Biochemist: A phenylalanine sits on a helix of this cytidylate kinase, beside the edge of a β-sheet. That is the target site, and the binder is a 67-residue miniprotein.

The target sequence: MAVVTISRQKGSGGRILAHKLAKKLGYRCVGKDELLELSKKYGLLPKEFEAADERDPGFFVDDVEERYFIAMNKIIWKLAEEGDVVIIGRAGAAILQHFPHSYHIRVIAPVEDRIKRVSEKYNLSYQQATKEVERSDKNRAGYHRRIYKVEIDNPQLYDLVLNTPKLDIERTCDFLADSIKKSHARSQL

The starting binder: MDIVFVFHGLEWLNEIYDEEDKKKFLDFLKEYEDNIEVIIFKNGKTFNLTGKEAIEFFEKEFKGEEK

Predicted structure:
Amino acid sequence: MAVVTISRQKGSGGRILAHKLAKKLGYRCVGKDELLELSKKYGLLPKEFEAADERDPGFFVDDVEERYFIAMNKIIWKLAEEGDVVIIGRAGAAILQHFPHSYHIRVIAPVEDRIKRVSEKYNLSYQQATKEVERSDKNRAGYHRRIYKVEIDNPQLYDLVLNTPKLDIERTCDFLADSIKKSHARSQL
Amino acid sequence: MDIVFVFHGLEWLNEIYDEEDKKKFLDFLKEYEDNIEVIIFKNGKTFNLTGKEAIEFFEKEFKGEEK
Repeated sequence: MAVVTISRQKGSGGRILAHKLAKKLGYRCVGKDELLELSKKYGLLPKEFEAADERDPGFFVDDVEERYFIAMNKIIWKLAEEGDVVIIGRAGAAILQHFPHSYHIRVIAPVEDRIKRVSEKYNLSYQQATKEVERSDKNRAGYHRRIYKVEIDNPQLYDLVLNTPKLDIERTCDFLADSIKKSHARSQL
Repeated sequence: MDIVFVFHGLEWLNEIYDEEDKKKFLDFLKEYEDNIEVIIFKNGKTFNLTGKEAIEFFEKEFKGEEK
């Protein structure tokens, strides 16, 4: 049983890569919708989840934000213990950095490529897409820094960093899936 | 850099990869050569290898283990 975490920049194609990798592994792929549903079991209302999800709490962490990150920690640990899962975002690499048979991947892309992709996907002007990318980058970095005391871009958190605009995603996912399956089958300690 | 591999030590990597896996890894590195970086964290030290340096390092590492 293995767990894969995907840390990604908005507009990098990280969700696409995560779903392709999960499919090739035969693993569950757990993102926002799945985490929202699981969080209900930990007493979070959908509105509370949306308010806190992947956001920088700033200096002051309120009650909702505290309940959010406690729930995410518990959910992500439970998913990792169940195994055969790809987990998207929510500082999974930080939460699971010492978890055995875990593989931590960060997906990035140049900011201009990410802005273009966000502009197209959400039918936003370039200026609007720029603001969304910048906001997402700041929020995810702040969540890592303030809650887990790590820098999201620190390579020590990951086993692999992928820059998607030039990457052959399909071939890379084939390589990774084969490596992860063989590593899990042979490494039983 | 298109791909950065990060290794936390090397011991378990060599225990897991058979000869086919080692060949696939080296072939993958050679395909991306100028766009690859390998960072190795071992014994409190950090080693950064790029391009041909990374390929040569793993060629030696995989051969040395067989002997």

How do they meet?

Structural biologist: Every structure and outcome here is computed, with no experimental measurement behind it. The binder's first strand pairs with the target's strand around Val161, while its second helix lies against the helix bearing that phenylalanine, Phe175. Residues numbered above 150 are the target's, and the rest are the binder's. Each design is built on, and compared with, the best so far, the parent sequence.

Biochemist: What does Phe25→Tyr + Phe28→Leu do?

Structural biologist: Predicted affinity decreases. In the parent sequence, helical Phe28 rests against Arg171, Thr172 and Phe175, which Phe25 only grazes. The variant has no reliable pose. Leucine may cover less surface, or the hydroxyl may fit poorly, but the effects cannot be separated.

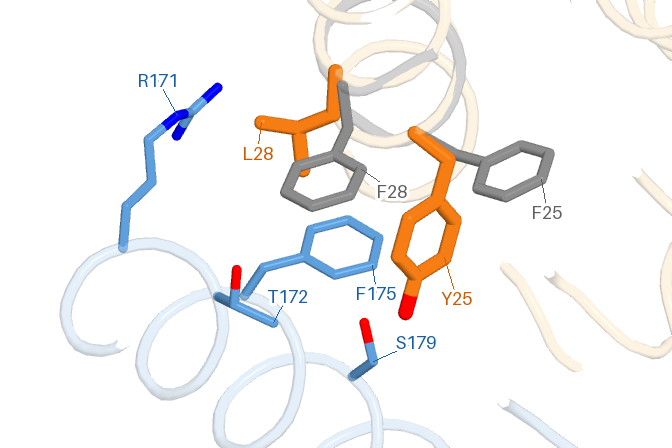
Phe25→Tyr + Phe28→Leu overlaid on the parent pose near Arg171, Thr172 and Phe175, with old side chains gray, new ones orange and target residues blue. Only one of the repeated predictions is pictured each time, with dashes for its possible hydrogen bonds; the discussion ignores those that don't recur across predictions.

Biochemist: And Tyr32→Phe + Phe41→Leu?

Structural biologist: It underperforms in silico. Tyr32, on the second helix, touches Leu167, and Phe41, on the second strand, covers Pro155 and Gln156. One loses a hydroxyl and the other a ring. The binder's placement becomes uncertain, and neither substitution can be singled out.

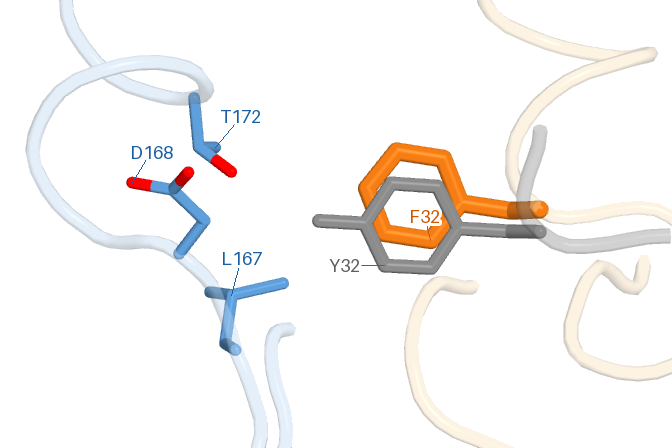
Tyr32→Phe beside Leu167, Asp168 and Thr172.

Biochemist: What about Ile3→Met?

Structural biologist: Predicted affinity is lower. Ile3 nestles against Leu162 and Leu167 from the pairing strand. Methionine is hydrophobic too, but flexible and unbranched, so it may fill that space less snugly. No dependable pose emerges.

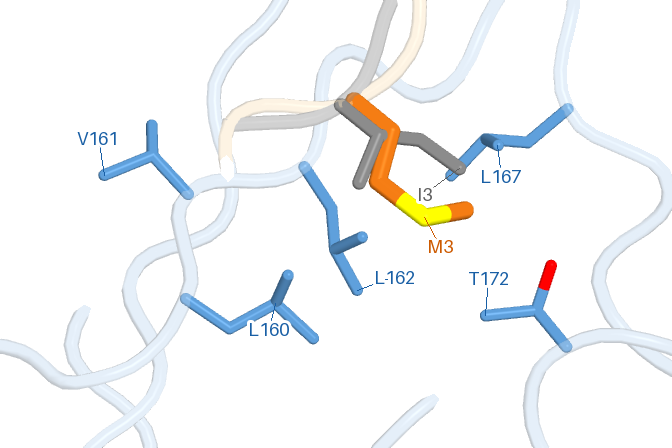
Ile3→Met near Leu162 and Leu167.

Biochemist: And Phe5→Met?

Structural biologist: This is inferior by the score, with no trustworthy pose. Phe5 reaches from the strand to both Leu160 and Phe175, a hydrophobic patch that may prefer a more rigid side chain.

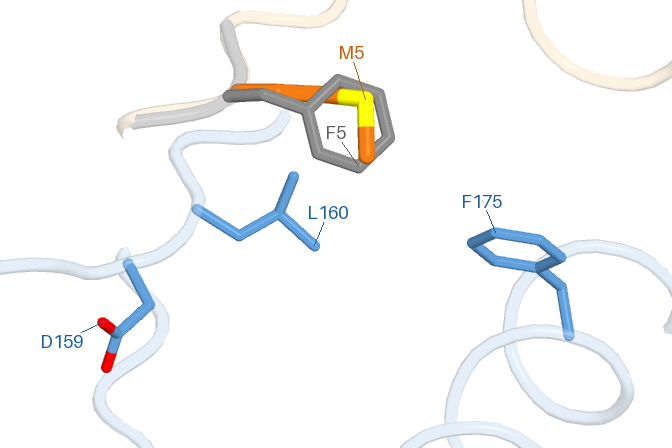
Phe5→Met near Leu160 and Phe175.

Biochemist: How does His8→Gln fare?

Structural biologist: Predicted affinity decreases sharply. His8, on the same strand, leans on Gln156 and hydrogen-bonds to the Tyr158 backbone. Glutamine can form hydrogen bonds but perhaps lacks the ring's geometry. Its own contacts are uncertain.

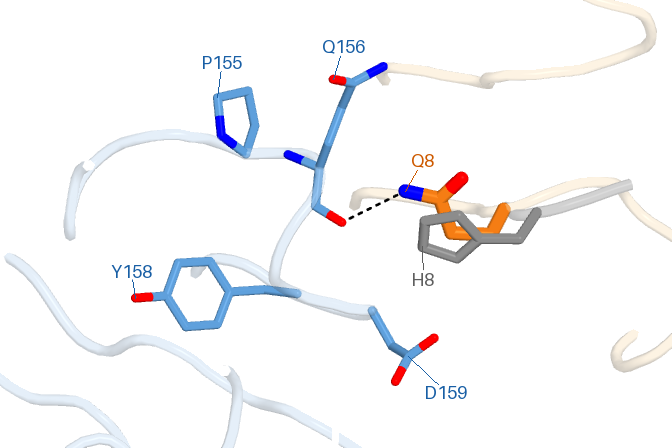
His8→Gln near Gln156 and Tyr158.

Biochemist: What happens with Ile3→Val?

Structural biologist: It underperforms in silico and finds no convincing pose. Valine keeps the branching but is a carbon short, and may not reach Leu162 and Leu167 as well. With the methionine result, this suggests both size and shape matter.

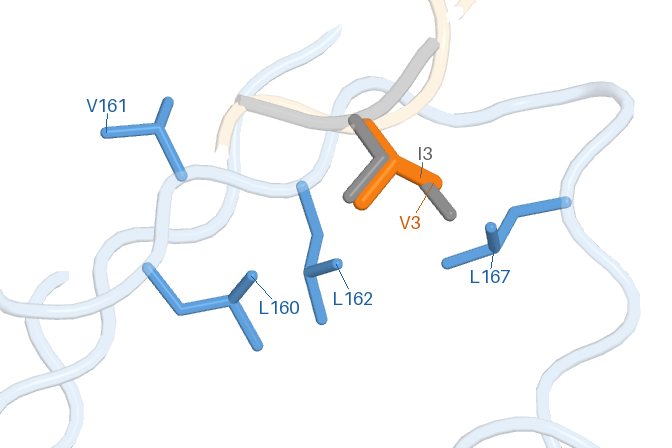
Ile3→Val near Leu162 and Leu167.

Biochemist: And Phe41→Gln?

Structural biologist: Predicted affinity is much lower, and the pose is unresolved. A polar amide is probably a poor replacement for an aromatic face against Pro155 and Gln156.

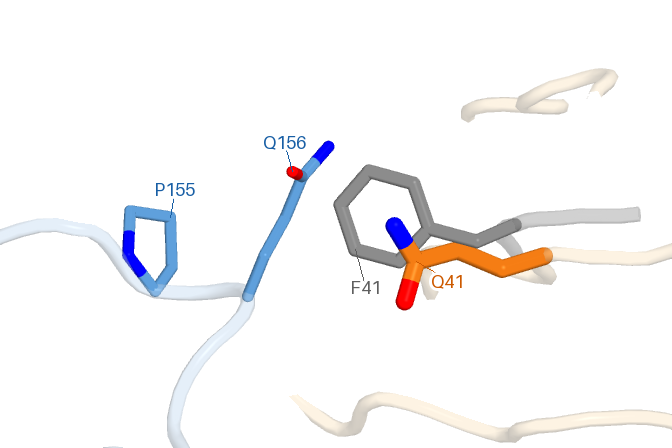
Phe41→Gln beside Pro155 and Gln156.

Biochemist: What of Asp2→Arg?

Structural biologist: It is far inferior by the score. Asp2, just before the strand, makes a backbone hydrogen bond with Asn163. Arginine brings bulk and positive charge near Lys166, which could be unfavorable, though without a reliable pose that remains a guess.

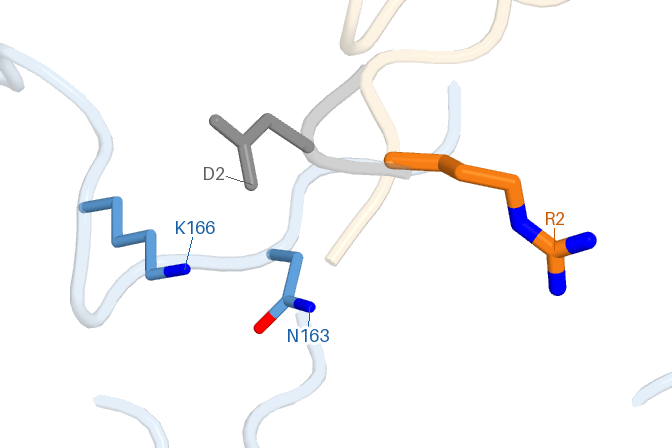
Asp2→Arg overlaid on the parent pose near Asn163 and Lys166.

Biochemist: How about Val4→Leu?

Structural biologist: Predicted affinity increases, and this becomes the parent sequence. Like valine, Leu4 pairs with the Val161 backbone and packs against that residue, while Tyr32 loses touch with Leu167. The longer side chain may fit better, but the contacts alone don't explain the gain.

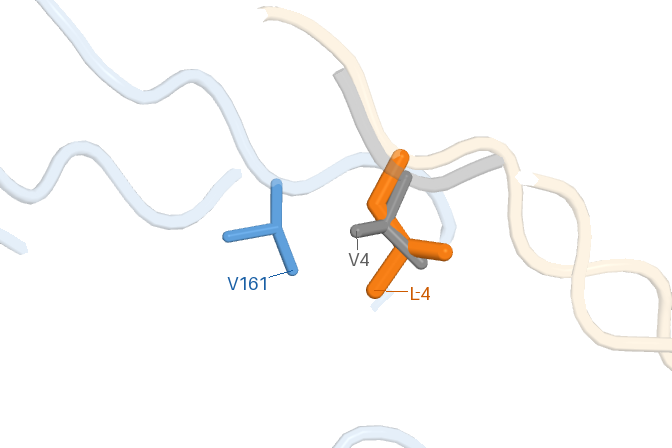
Val4→Leu beside Val161.

Biochemist: And Glu11→Asp?

Structural biologist: Predicted affinity is essentially unchanged, so Glu11 stays. Neither acid makes steady contact with the target from the first helix. Tyr32 regains Leu167, without evident benefit.

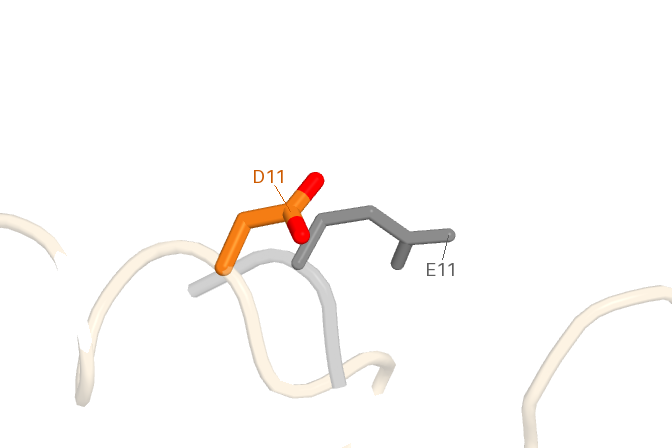
Glu11→Asp, with no target residue close enough to draw.

Biochemist: What does Phe41→Leu do alone?

Structural biologist: It is about level by the score and is not kept. Leucine retains Gln156 but gives up Pro155. Elsewhere Phe25 settles against Phe175 and Tyr32 against Leu167, which may compensate.

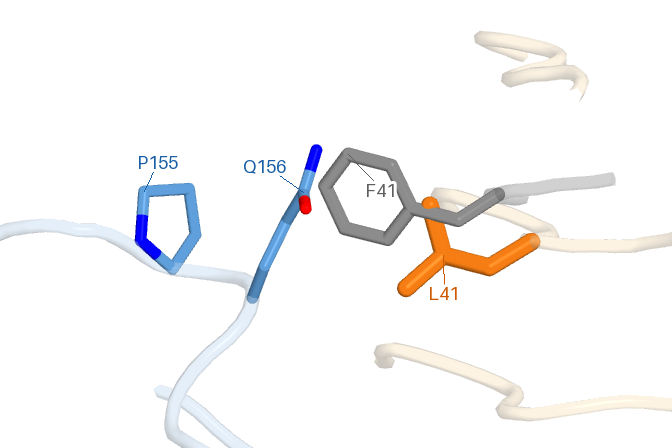
Phe41→Leu near Pro155 and Gln156.

Biochemist: And Phe5→Ile?

Structural biologist: Predicted affinity holds steady, and the parent sequence stands. Isoleucine keeps Leu160 but loses Phe175, and Phe28 slips off Arg171. So the ring seems dispensable here. Branching may suit the strand better than methionine does, although that design had a different parent sequence.

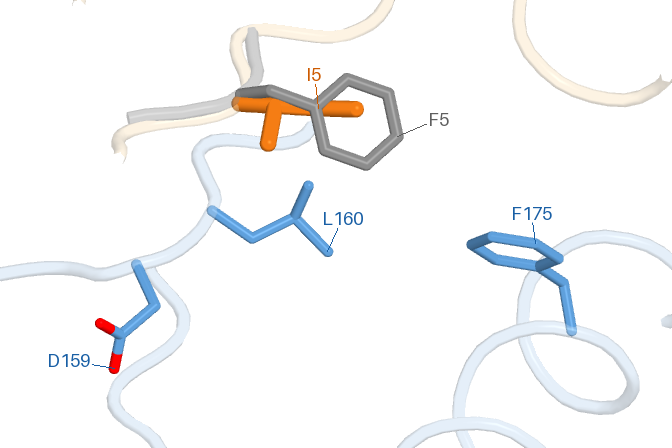
Phe5→Ile near Leu160 and Phe175.

Biochemist: What happens with Asp2→Asn?

Structural biologist: It outperforms in silico and joins Leu4 in the parent sequence. Asn2 keeps the backbone bond with Asn163 and adds a side-chain hydrogen bond to that residue's backbone. Its amide can donate where aspartate cannot, without arginine's length or charge, which plausibly explains the gain. Tyr32 also comes to rest on Arg171.

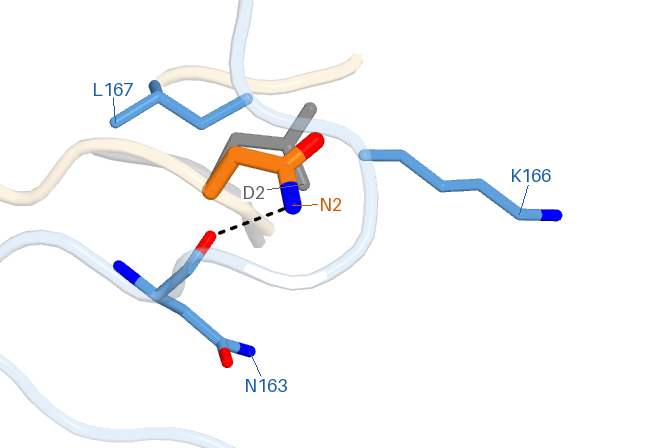
Asp2→Asn near Asn163, Lys166 and Leu167.

Biochemist: And Tyr17→Trp + Tyr32→Asn?

Structural biologist: Predicted affinity decreases steeply, with no credible pose. In the parent sequence, Tyr32 hydrogen-bonds to Asp168 and lies against it and Arg171, while Tyr17, in a loop, just brushes Ser179 and Arg186. Asparagine may be too short or tryptophan too bulky, and this design cannot distinguish them.

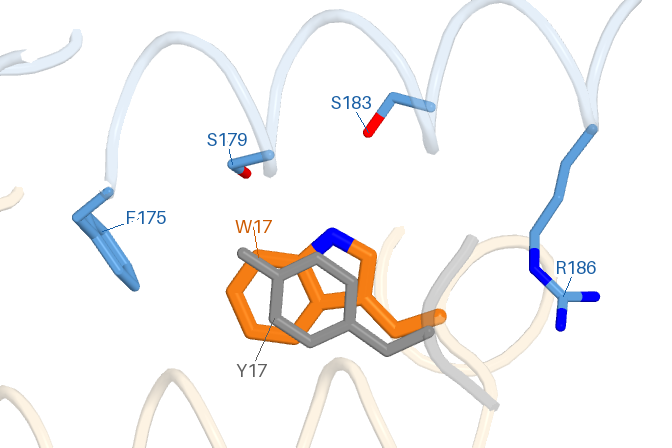
Tyr17→Trp near Ser179, Ser183 and Arg186.

Biochemist: What does Phe41→Leu do in this parent sequence?

Structural biologist: It underperforms badly in silico. Leucine again keeps Gln156 and loses Pro155. Now, though, Asn2 loses its added hydrogen bond, His8 stops packing against Gln156 and Phe28 leaves Arg171. New packing of Glu31 on Arg171 and Tyr32 on Leu167 apparently cannot compensate. A substitution that is neutral in one background can be costly in another.

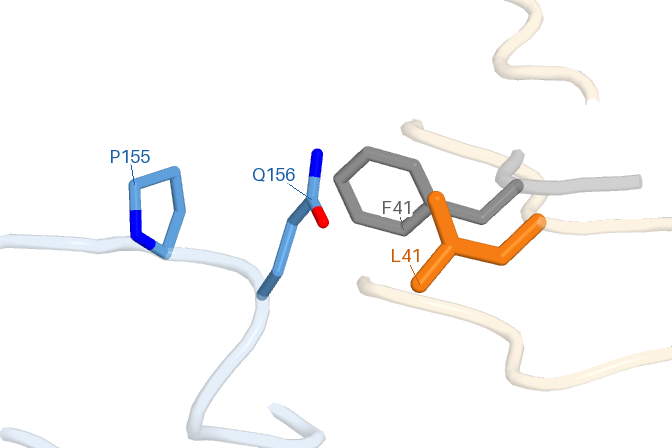
Phe41→Leu beside Pro155 and Gln156.

Biochemist: How does His8→Tyr fare?

Structural biologist: Predicted affinity is far lower, and the binder cannot be placed with confidence. Tyrosine keeps a ring, but is probably too long to reproduce the hydrogen bond to the Tyr158 backbone. Since glutamine also does poorly, the spot seems to want histidine's compact ring and polar atoms together.

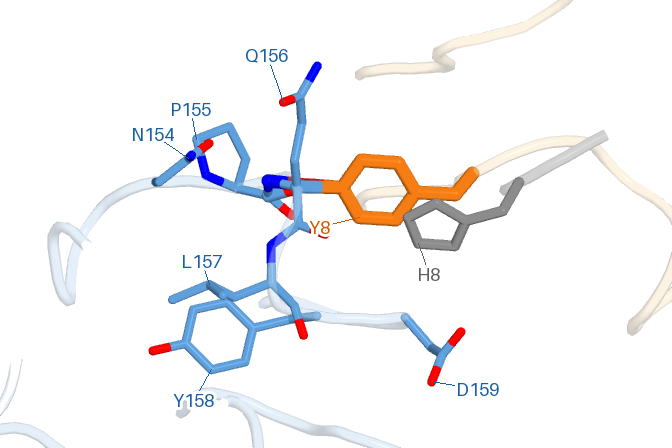
His8→Tyr near Gln156 and Tyr158.

Biochemist: And Ile16→Ser + Glu61→Phe?

Structural biologist: The pair is superior by the score and is carried forward. Ile16, on the first helix, packs against Ser183 and hydrogen-bonds to Arg186 through its backbone, whereas serine only skims Ser183. Asp18 and Asp21 lose their salt bridges to Arg186, and position 61, on the third helix, has no steady target contact either way. These changes don't account for the gain, and neither substitution can take the credit alone.

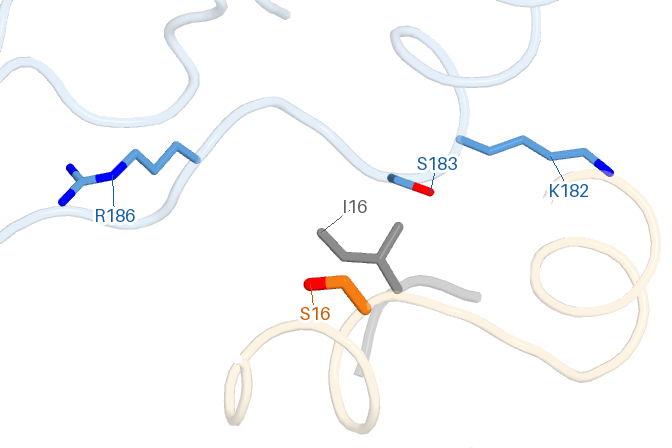
Ile16→Ser near Lys182, Ser183 and Arg186.

Biochemist: Which design is best overall?

Structural biologist: That one, carrying Asp2→Asn + Val4→Leu + Ile16→Ser + Glu61→Phe. Its predicted affinity is much higher than the starting binder's, and its interface is confidently modelled.

The final sequence: MNILFVFHGLEWLNESYDEEDKKKFLDFLKEYEDNIEVIIFKNGKTFNLTGKEAIEFFEKFFKGEEK

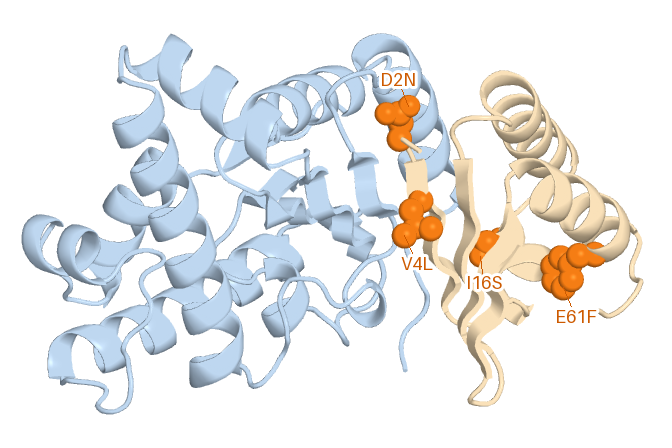
The final complex, with the target pale blue, the binder pale orange and side chains that differ from the start as orange spheres.

Biochemist: So what does this target want from a binder?

Structural biologist: The predictions favor a strand whose backbone pairs with Asn163, Val161 and Asp159. Along it, they prefer a short neutral amide at binder position 2, isoleucine at 3 against Leu162 and Leu167, leucine at 4, phenylalanine or isoleucine at 5 over Leu160, and histidine at 8 for the Tyr158 backbone. Phenylalanine is the safest choice at 41, beside Gln156.

On the helix, the best model keeps Phe25 and Phe28 against Phe175, and Tyr32 against Asp168 and Arg171, though these are only varied in paired substitutions. Salt bridges join Glu20 and Asp21 to Lys182, Lys24 to Asp178 and Glu31 to Arg171, while those to Arg186 appear expendable. The predictions disfavor arginine at 2, valine at 3, methionine at 3 or 5, glutamine or tyrosine at 8, and glutamine at 41, where leucine is also risky.